Mutating a nanobody against a Streptomyces protein

The starting design is a nanobody that sits across a largely helical surface of a putative large membrane protein from an unclassified Streptomyces, possibly just one domain of it. All structures and binding outcomes here are computed predictions, not measurements.

Target: MRGRPFSGVNSRRYAWAEHQAQDMISAIVDAAADLAEHCLAQRDPRGALWAATKGLDAAPEMENLYRVLFRTYAALGDYDALERAAQKLDTLNMELGVDMEESTAEILAQLSKSA

Starting nanobody: QVQLVESGGGLVQAGGSLRLSCAASGFIDKIYSMRWYRQAPGKEREWVAAIIIDNGNTYYADSVKGRFTISRDNAKNTVYLQMNSLKPEDTAVYYCNVFFTTPLKSLRFYWGQGTQVTVSA

Here is the predicted structure of the unmutated complex.
């Protein structure tokens, strides 16, 4: 679910509808992150990959889903995918004008040591 | 070991120019991106400019667009920040930051120690 869900409505209805859409996206992201974490704890990295990917489909900028995605690719031994995902987040953060969170940078550094 | 060496800082009058350099040495891993940050006294560190090494794409904070230009040397491992039309508000310690990405070895940021830029009225 990408882009803005509504156009052409009056300002009050538009504001309400946009608020409800953002709440739904946040719930999807939270559920995806929780499911992915559960899958990793159950040693099911394929399930974690599915969940993290679904969350990122809904909100591609969510850094917490990237943290789970990095751990998932490491668990799968897919270090090429790990590298590409790290590069994608770095580029996205440049485009958004934001820093990578310290916790994310720490996860990446730890995962590269493990390899 | 990776070392980042910033240079080119100094004292300059408002309206003047400075060129900062960040040279990476001891590098073994692939550099993905390089950034400049700055931190003024009593303020949080802020991002200033960035470049993706492979494609040359550049990004700028709104506060410096049109005045600062980030570039890289074709001899490689060196990034420059050309700062024109400097204002007293640009006074800060400027830091270089590098993101290394290679399979299996390095997915991490390295920081330089910073270079002082002071712009007098």
């Amino acid at each position: 679910m990408r882009g803005r869900p509504f156009s052409g409505v009056n300002s009050r209805r538009y504001a309400w509808a946009e608020h409800q859409a953002q709440d739904m996206i946040s719930a999807i992201v939270d559920a995806a992150a929780d499911l992915a974490e559960h899958c990793l704890a159950q040693r099911d990295p394929r399930g974690a990959l599915w969940a993290a990917t679904k969350g990122l489909d809904a909100a591609p900028e969510m850094e917490n889903l990237y943290r789970v995605l990095f751990r998932t690719y490491a668990a799968l031994g897919d270090y090429d995918a790990l590298e590409r995902a790290a590069q994608k987040l770095d580029t996205l953060n440049m485009e958004l004008g934001v820093d990578m969170e310290e916790s994310t940078a720490e996860i990446l550094a730890q995962l590269s040591k493990s390899a | 070991q990776v070392q980042l060496v910033e240079s080119g800082g100094g004292l300059v009058q408002a309206g003047g120019s400075l060129r900062l350099s960040c040279a990476a040495s001891g590098f073994i891993d692939k550099i993905y991106s390089m950034r400049w940050y700055r931190q003024a006294p009593g303020k949080e560190r802020e991002w200033v400019a960035a470049i993706i090494i492979d494609n040359g794409n550049t990004y700028y904070a709104d506060s410096v667009k049109g005045r600062f230009t980030i570039s890289r040397d074709n001899a490689k491992n060196t990034v420059y920040l050309q700062m024109n039309s400097l204002k007293p508000e640009d006074t800060a310690v400027y830091y270089c930051n590098v993101f290394f990405t290679t399979p299996l070895k390095s997915l991490r940021f390295y920081w330089g120690q910073g270079t002082q830029v002071t712009v007098s009225a």

Numbering runs sequentially along each chain, without an antibody scheme. In CDR1, the binder's R35 forms a salt bridge with target D90, S33 hydrogen-bonds to the same aspartate, and Y32 to target T91. CDR2 residues A50, I52 and Y59 gather around target M94, while the framework meets the target loop carrying G97 and D99. CDR3 lays F99, L104, L107 and F109 against the target. Each step mutates the incumbent, the best design so far, and is compared with it.

The first step makes Y to Q at position 32, S to K at 33 and F to V at 99. The variant's predicted affinity is far lower than the incumbent's. No reliable pose emerges. All three original residues touch target D90, so disturbing that area is a plausible cause, but the mutations cannot be judged separately.

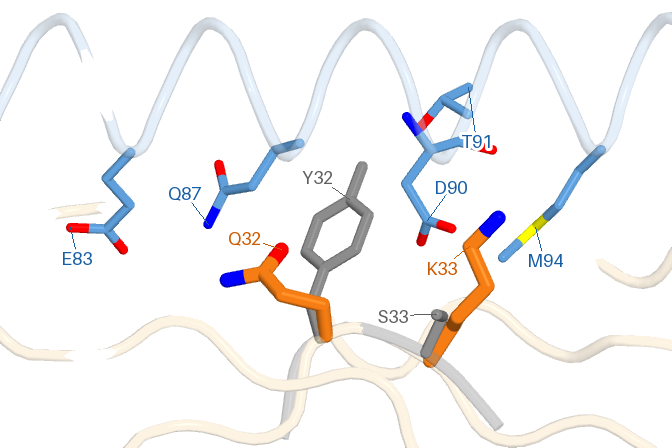
S33K and Y32Q laid onto the earlier pose near target D90 and T91, with old side chains gray, new ones orange and target residues blue. Dashes in these pictures mark polar contacts in a single prediction; the text goes by what most predictions agree on, which may be fewer bonds.

If the binder takes A to V at position 50, T to Y at 101 and P to T at 103, it is expected to bind far less strongly. Again the placement is uncertain. Originally A50 rests on target M94, T101 hydrogen-bonds to target Q87, and P103 grazes target D80 and E83. Crowding or altered loop shape could be responsible.

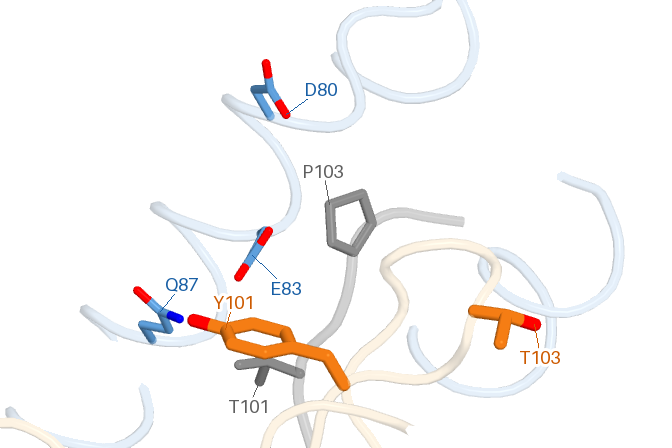
T101Y and P103T laid onto the earlier pose, beside target D80, E83 and Q87.

For S to R at position 106, predicted affinity is lower. The serine only brushes target S112, whereas arginine lies against S112 and K113. Meanwhile binder T101 loses target Q87 and binder L104 loses target Y79, so the local gain may come at the expense of the rest of CDR3.

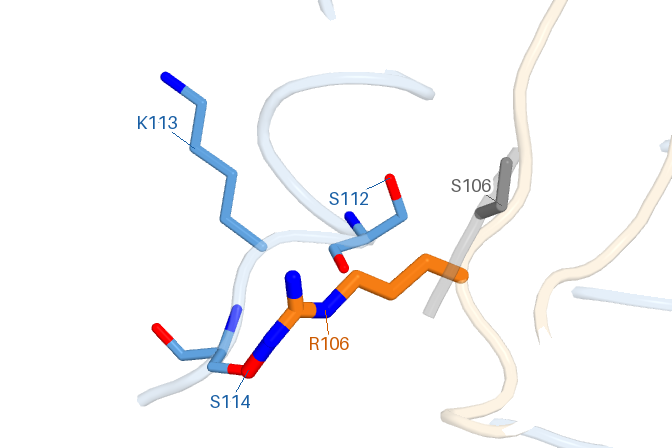
S106R beside target S112, K113 and S114.

Following L to G at position 104, the binder is predicted to bind more strongly, and this variant becomes the incumbent. Leucine's contacts with target Y79 and A115 give way to a backbone hydrogen bond with target K113. Binder K105 now leans on K113, and binder S106 bonds to the backbone of target A109. Binder Y32 switches its hydrogen bond from target T91 to E83, and binder T101 loses its bond to Q87. The loop appears to settle differently, perhaps helped by glycine's flexibility.

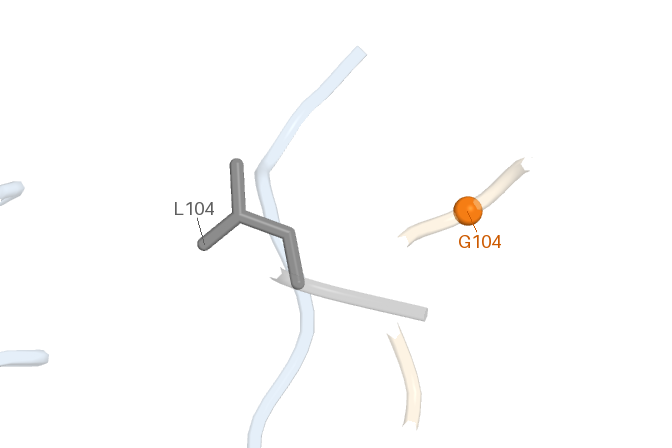
L104G, with the old binder laid onto the new pose.

Tried on this new incumbent, S to R at position 106 looks like a far worse binder in the prediction. Arginine reaches target K113 but gives up serine's hydrogen bond to target A109, and binder K105 loses its contact with K113. Those losses may outweigh small gains elsewhere.

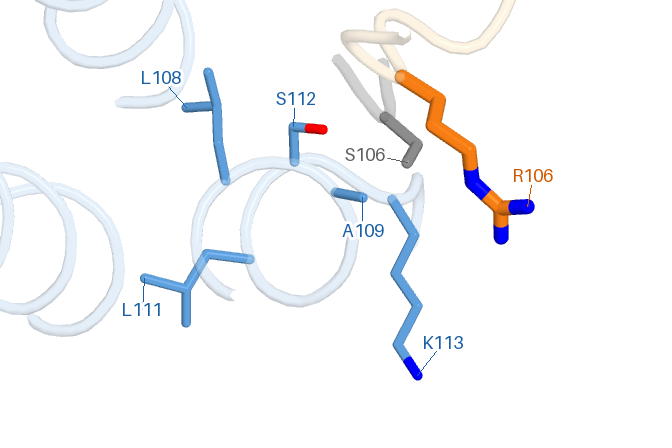
S106R near target A109, S112 and K113.

All told, L to M at position 107 is predicted to bind about the same, so the incumbent stays. Methionine keeps target L108 and trades E83 for L82 and S112, losing the backbone bond to A109. Several starting contacts return as newer ones disappear, which suggests an even exchange.

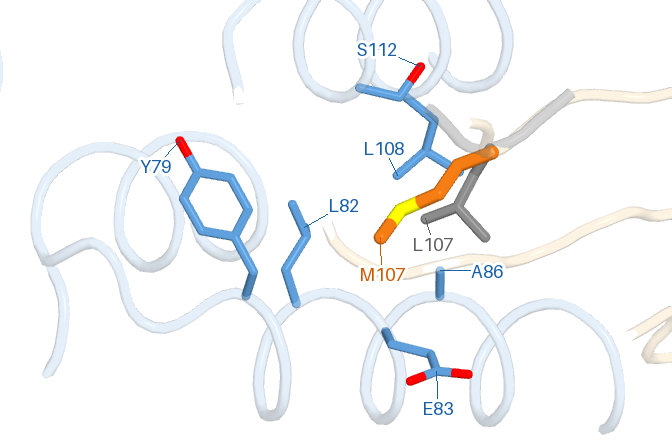
L107M among target L82, E83, L108 and S112.

With T to I at position 101, S to I at 106 and F to M at 109, computed affinity is lower. Position 101 still only skims target E83. I106 lies against target A109 and K113, but its side chain cannot hydrogen-bond, and binder M109 keeps target M100 while losing A105. Either loss could contribute.

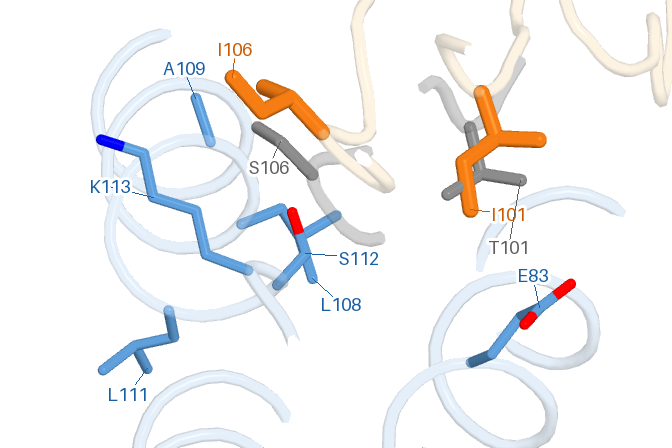
S106I and T101I, with target E83, A109 and K113.

If the binder takes I to Y at position 51, Y to K at 59 and G to F at 104, it is expected to bind less strongly. Position 51 loses a marginal touch on target M94, and F104 retains the backbone bond to target K113. K59 keeps target E95 but leaves M94, while binder I52 leaves target T91. Thinner packing around that helix is a possible cause.

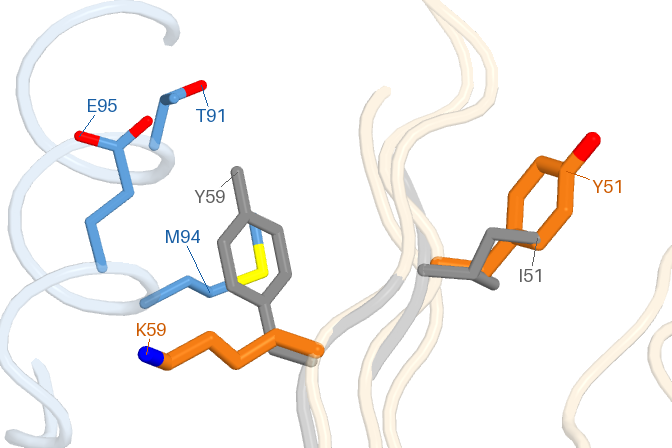
Y59K and I51Y near target T91, M94 and E95.

For I to N at position 52, T to S at 101 and L to M at 107, predicted affinity is higher, and all three are carried forward in a new incumbent. N52 has only slight contact with target T91 and M94, and S101 has no lasting contact. M107 spreads across target L82, E83, A86 and L108, with backbone bonds to L108 and A109. Binder S33 also gains target M94. The broader packing may help, but M107 alone was neutral, so credit belongs to the combination.

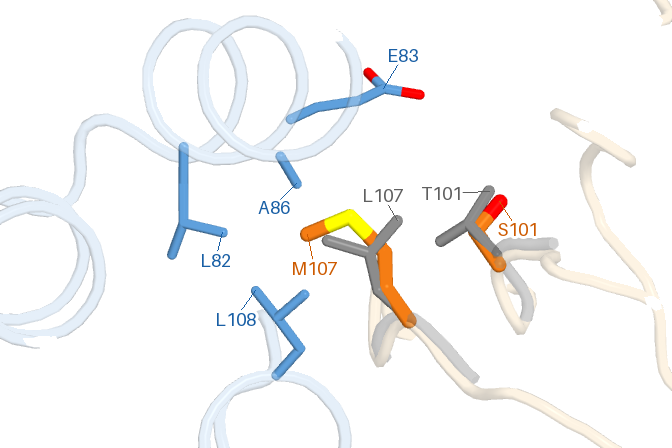
L107M and T101S, with target L82, E83, A86 and L108.

Following S to Y at position 106, predicted binding is about as strong as before, and the incumbent stays. Tyrosine exchanges the hydrogen bond to target A109 for packing against A109 and K113. Binder M107 gains target S112 but loses A86 and its A109 backbone bond. A large side chain can apparently be accommodated here.

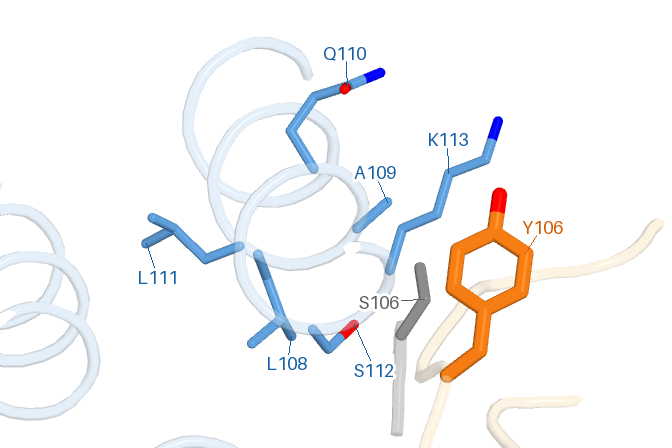
S106Y near target A109, S112 and K113.

G to L at position 104 looks neither better nor worse in the prediction, so glycine stays. Leucine loses the backbone bond to target K113 and only grazes S112 and K113. The earlier advantage of glycine therefore seems to depend on the surrounding sequence.

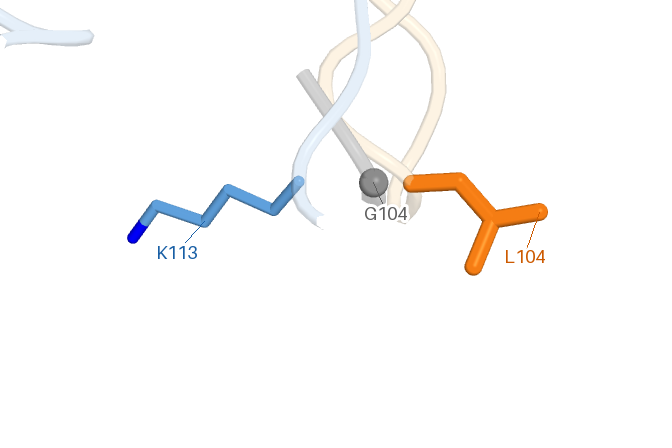
G104L beside target K113.

All told, M to W at position 107 makes little difference to predicted binding, and methionine is kept. Tryptophan preserves methionine's contacts and adds target Y79, while binder D54 gains a hydrogen bond to target Q87. This largely nonpolar patch has room for a big ring, without evident benefit.

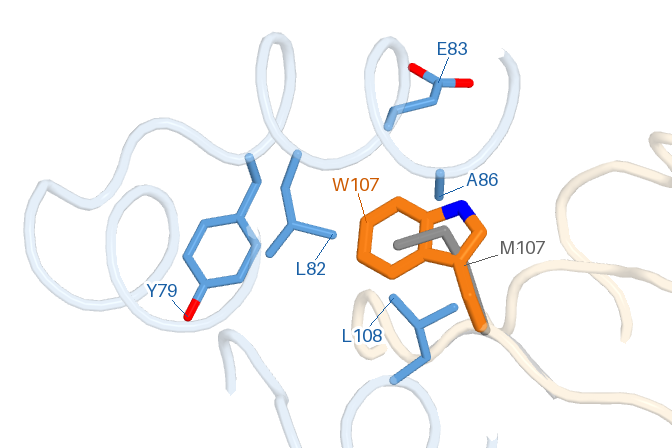
M107W among target Y79, L82, E83, A86 and L108.

With R to N at position 35, Y to H at 59 and S to K at 106, computed affinity is far lower. N35 loses the salt bridge to target D90 and hardly reaches M94. H59 retains target M94 and E95, while K106 replaces the hydrogen bond to target A109 with packing. The salt bridge is the leading suspect, though it is not tested alone.

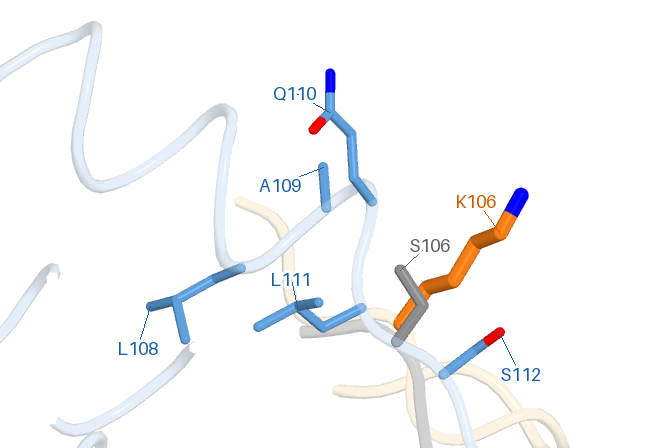
S106K near target A109 and S112.

If the binder takes F to Y at position 99, it is expected to bind far less strongly. Adding one hydroxyl leaves no dependable pose. Phenylalanine fits against target D90 and L108, and that space probably cannot accept a longer, more polar side chain.

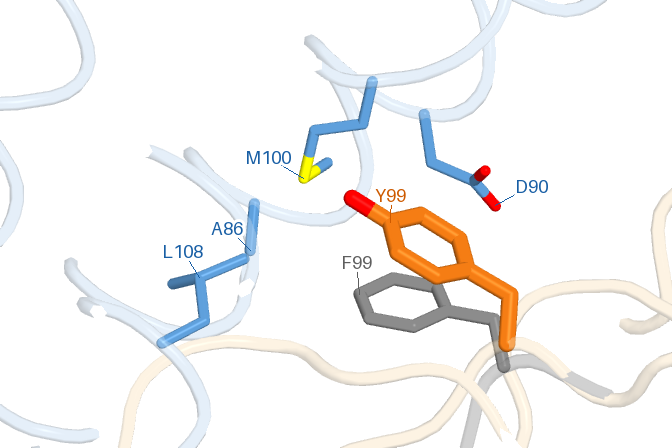
F99Y laid onto the earlier pose, among target A86, D90, M100 and L108.

For N to I at position 57, S to R at 106 and F to H at 109, predicted affinity is similar, and the incumbent stays. Position 57 has no stable contact either way. Binder H109 keeps target M100 but loses A105, while binder F99 gains M100. This time R106 preserves the hydrogen bond to target A109, which may explain why arginine is tolerated.

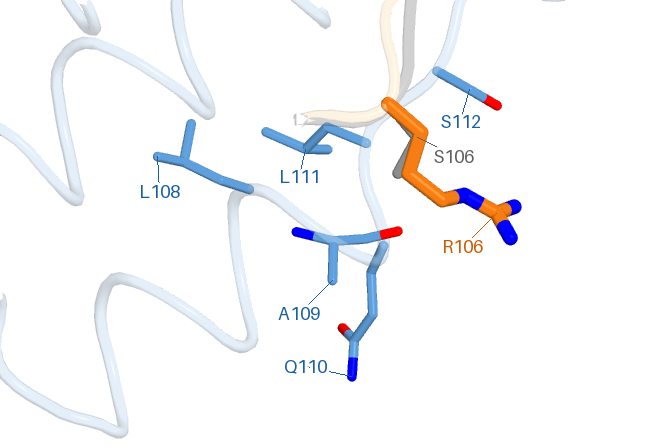
S106R near target L108, A109 and S112.

Following Y to D at position 59, the binder is predicted to bind more weakly. The ring covers target M94 and E95, whereas aspartate scarcely reaches them, and binder S33 also loses M94. Lost packing and a negative charge near E95 are both plausible penalties.

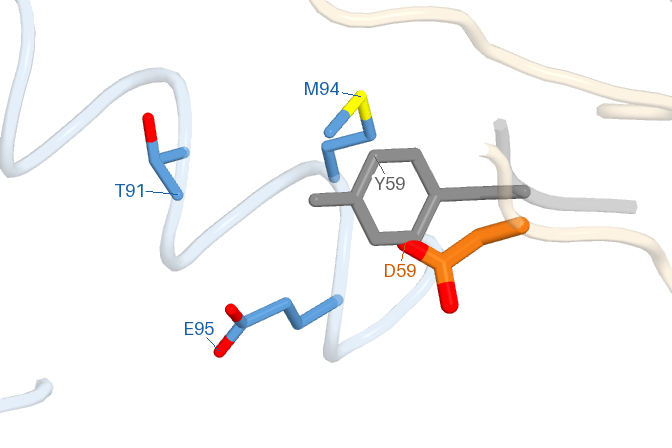
Y59D near target T91, M94 and E95.

Y to F at position 59, F to N at 99 and G to R at 104 together look like a far worse binder in the prediction. No trustworthy pose remains to show what becomes of the contacts with target M94, L108 and K113. Position 99 is suspect, since every variant replacing its phenylalanine loses a reliable pose.

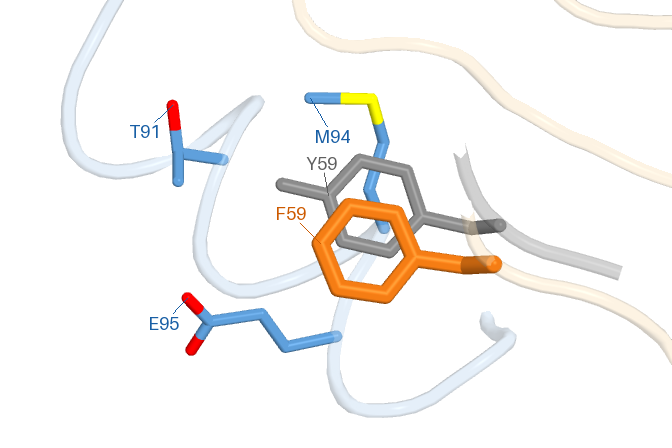
Y59F near target T91, M94 and E95.

The best design overall carries I to N at position 52, T to S at 101, L to G at 104 and L to M at 107. It is predicted to bind far better than the start, with a confidently modelled interface.

Final nanobody: QVQLVESGGGLVQAGGSLRLSCAASGFIDKIYSMRWYRQAPGKEREWVAAINIDNGNTYYADSVKGRFTISRDNAKNTVYLQMNSLKPEDTAVYYCNVFFSTPGKSMRFYWGQGTQVTVSA

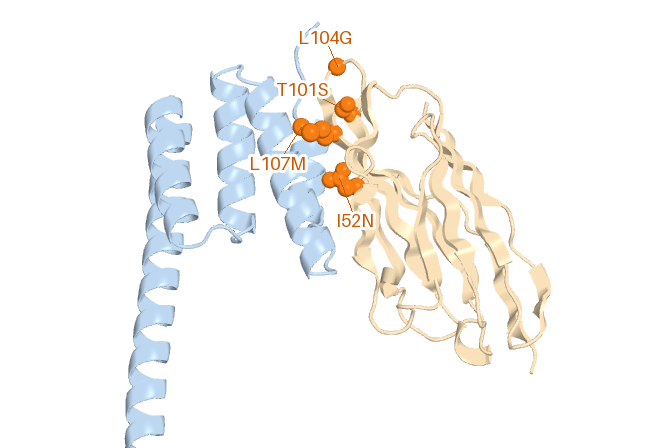
The final complex, with the target pale blue, the binder pale orange and side chains that differ from the start as orange spheres.

The predictions favor a binder that surrounds target D90 with a positive R35, a small hydrogen-bonding S33 and phenylalanine at 99. They favor an aromatic residue at binder position 59 over target M94 and E95, and a hydrophobic one at 107, whether leucine, methionine or tryptophan, against target L108. Binder Y32, Y37 and F109 complete the interface at target E83, D99 and M100, though none is tested alone. Glycine at 104 and serine at 106 suit CDR3's hydrogen bonding to the target backbone at K113 and A109, but neither is indispensable. The changes to avoid are replacing F99, even with tyrosine, putting aspartate at 59 and, less certainly, removing the R35 salt bridge or placing a long, positive side chain at 106.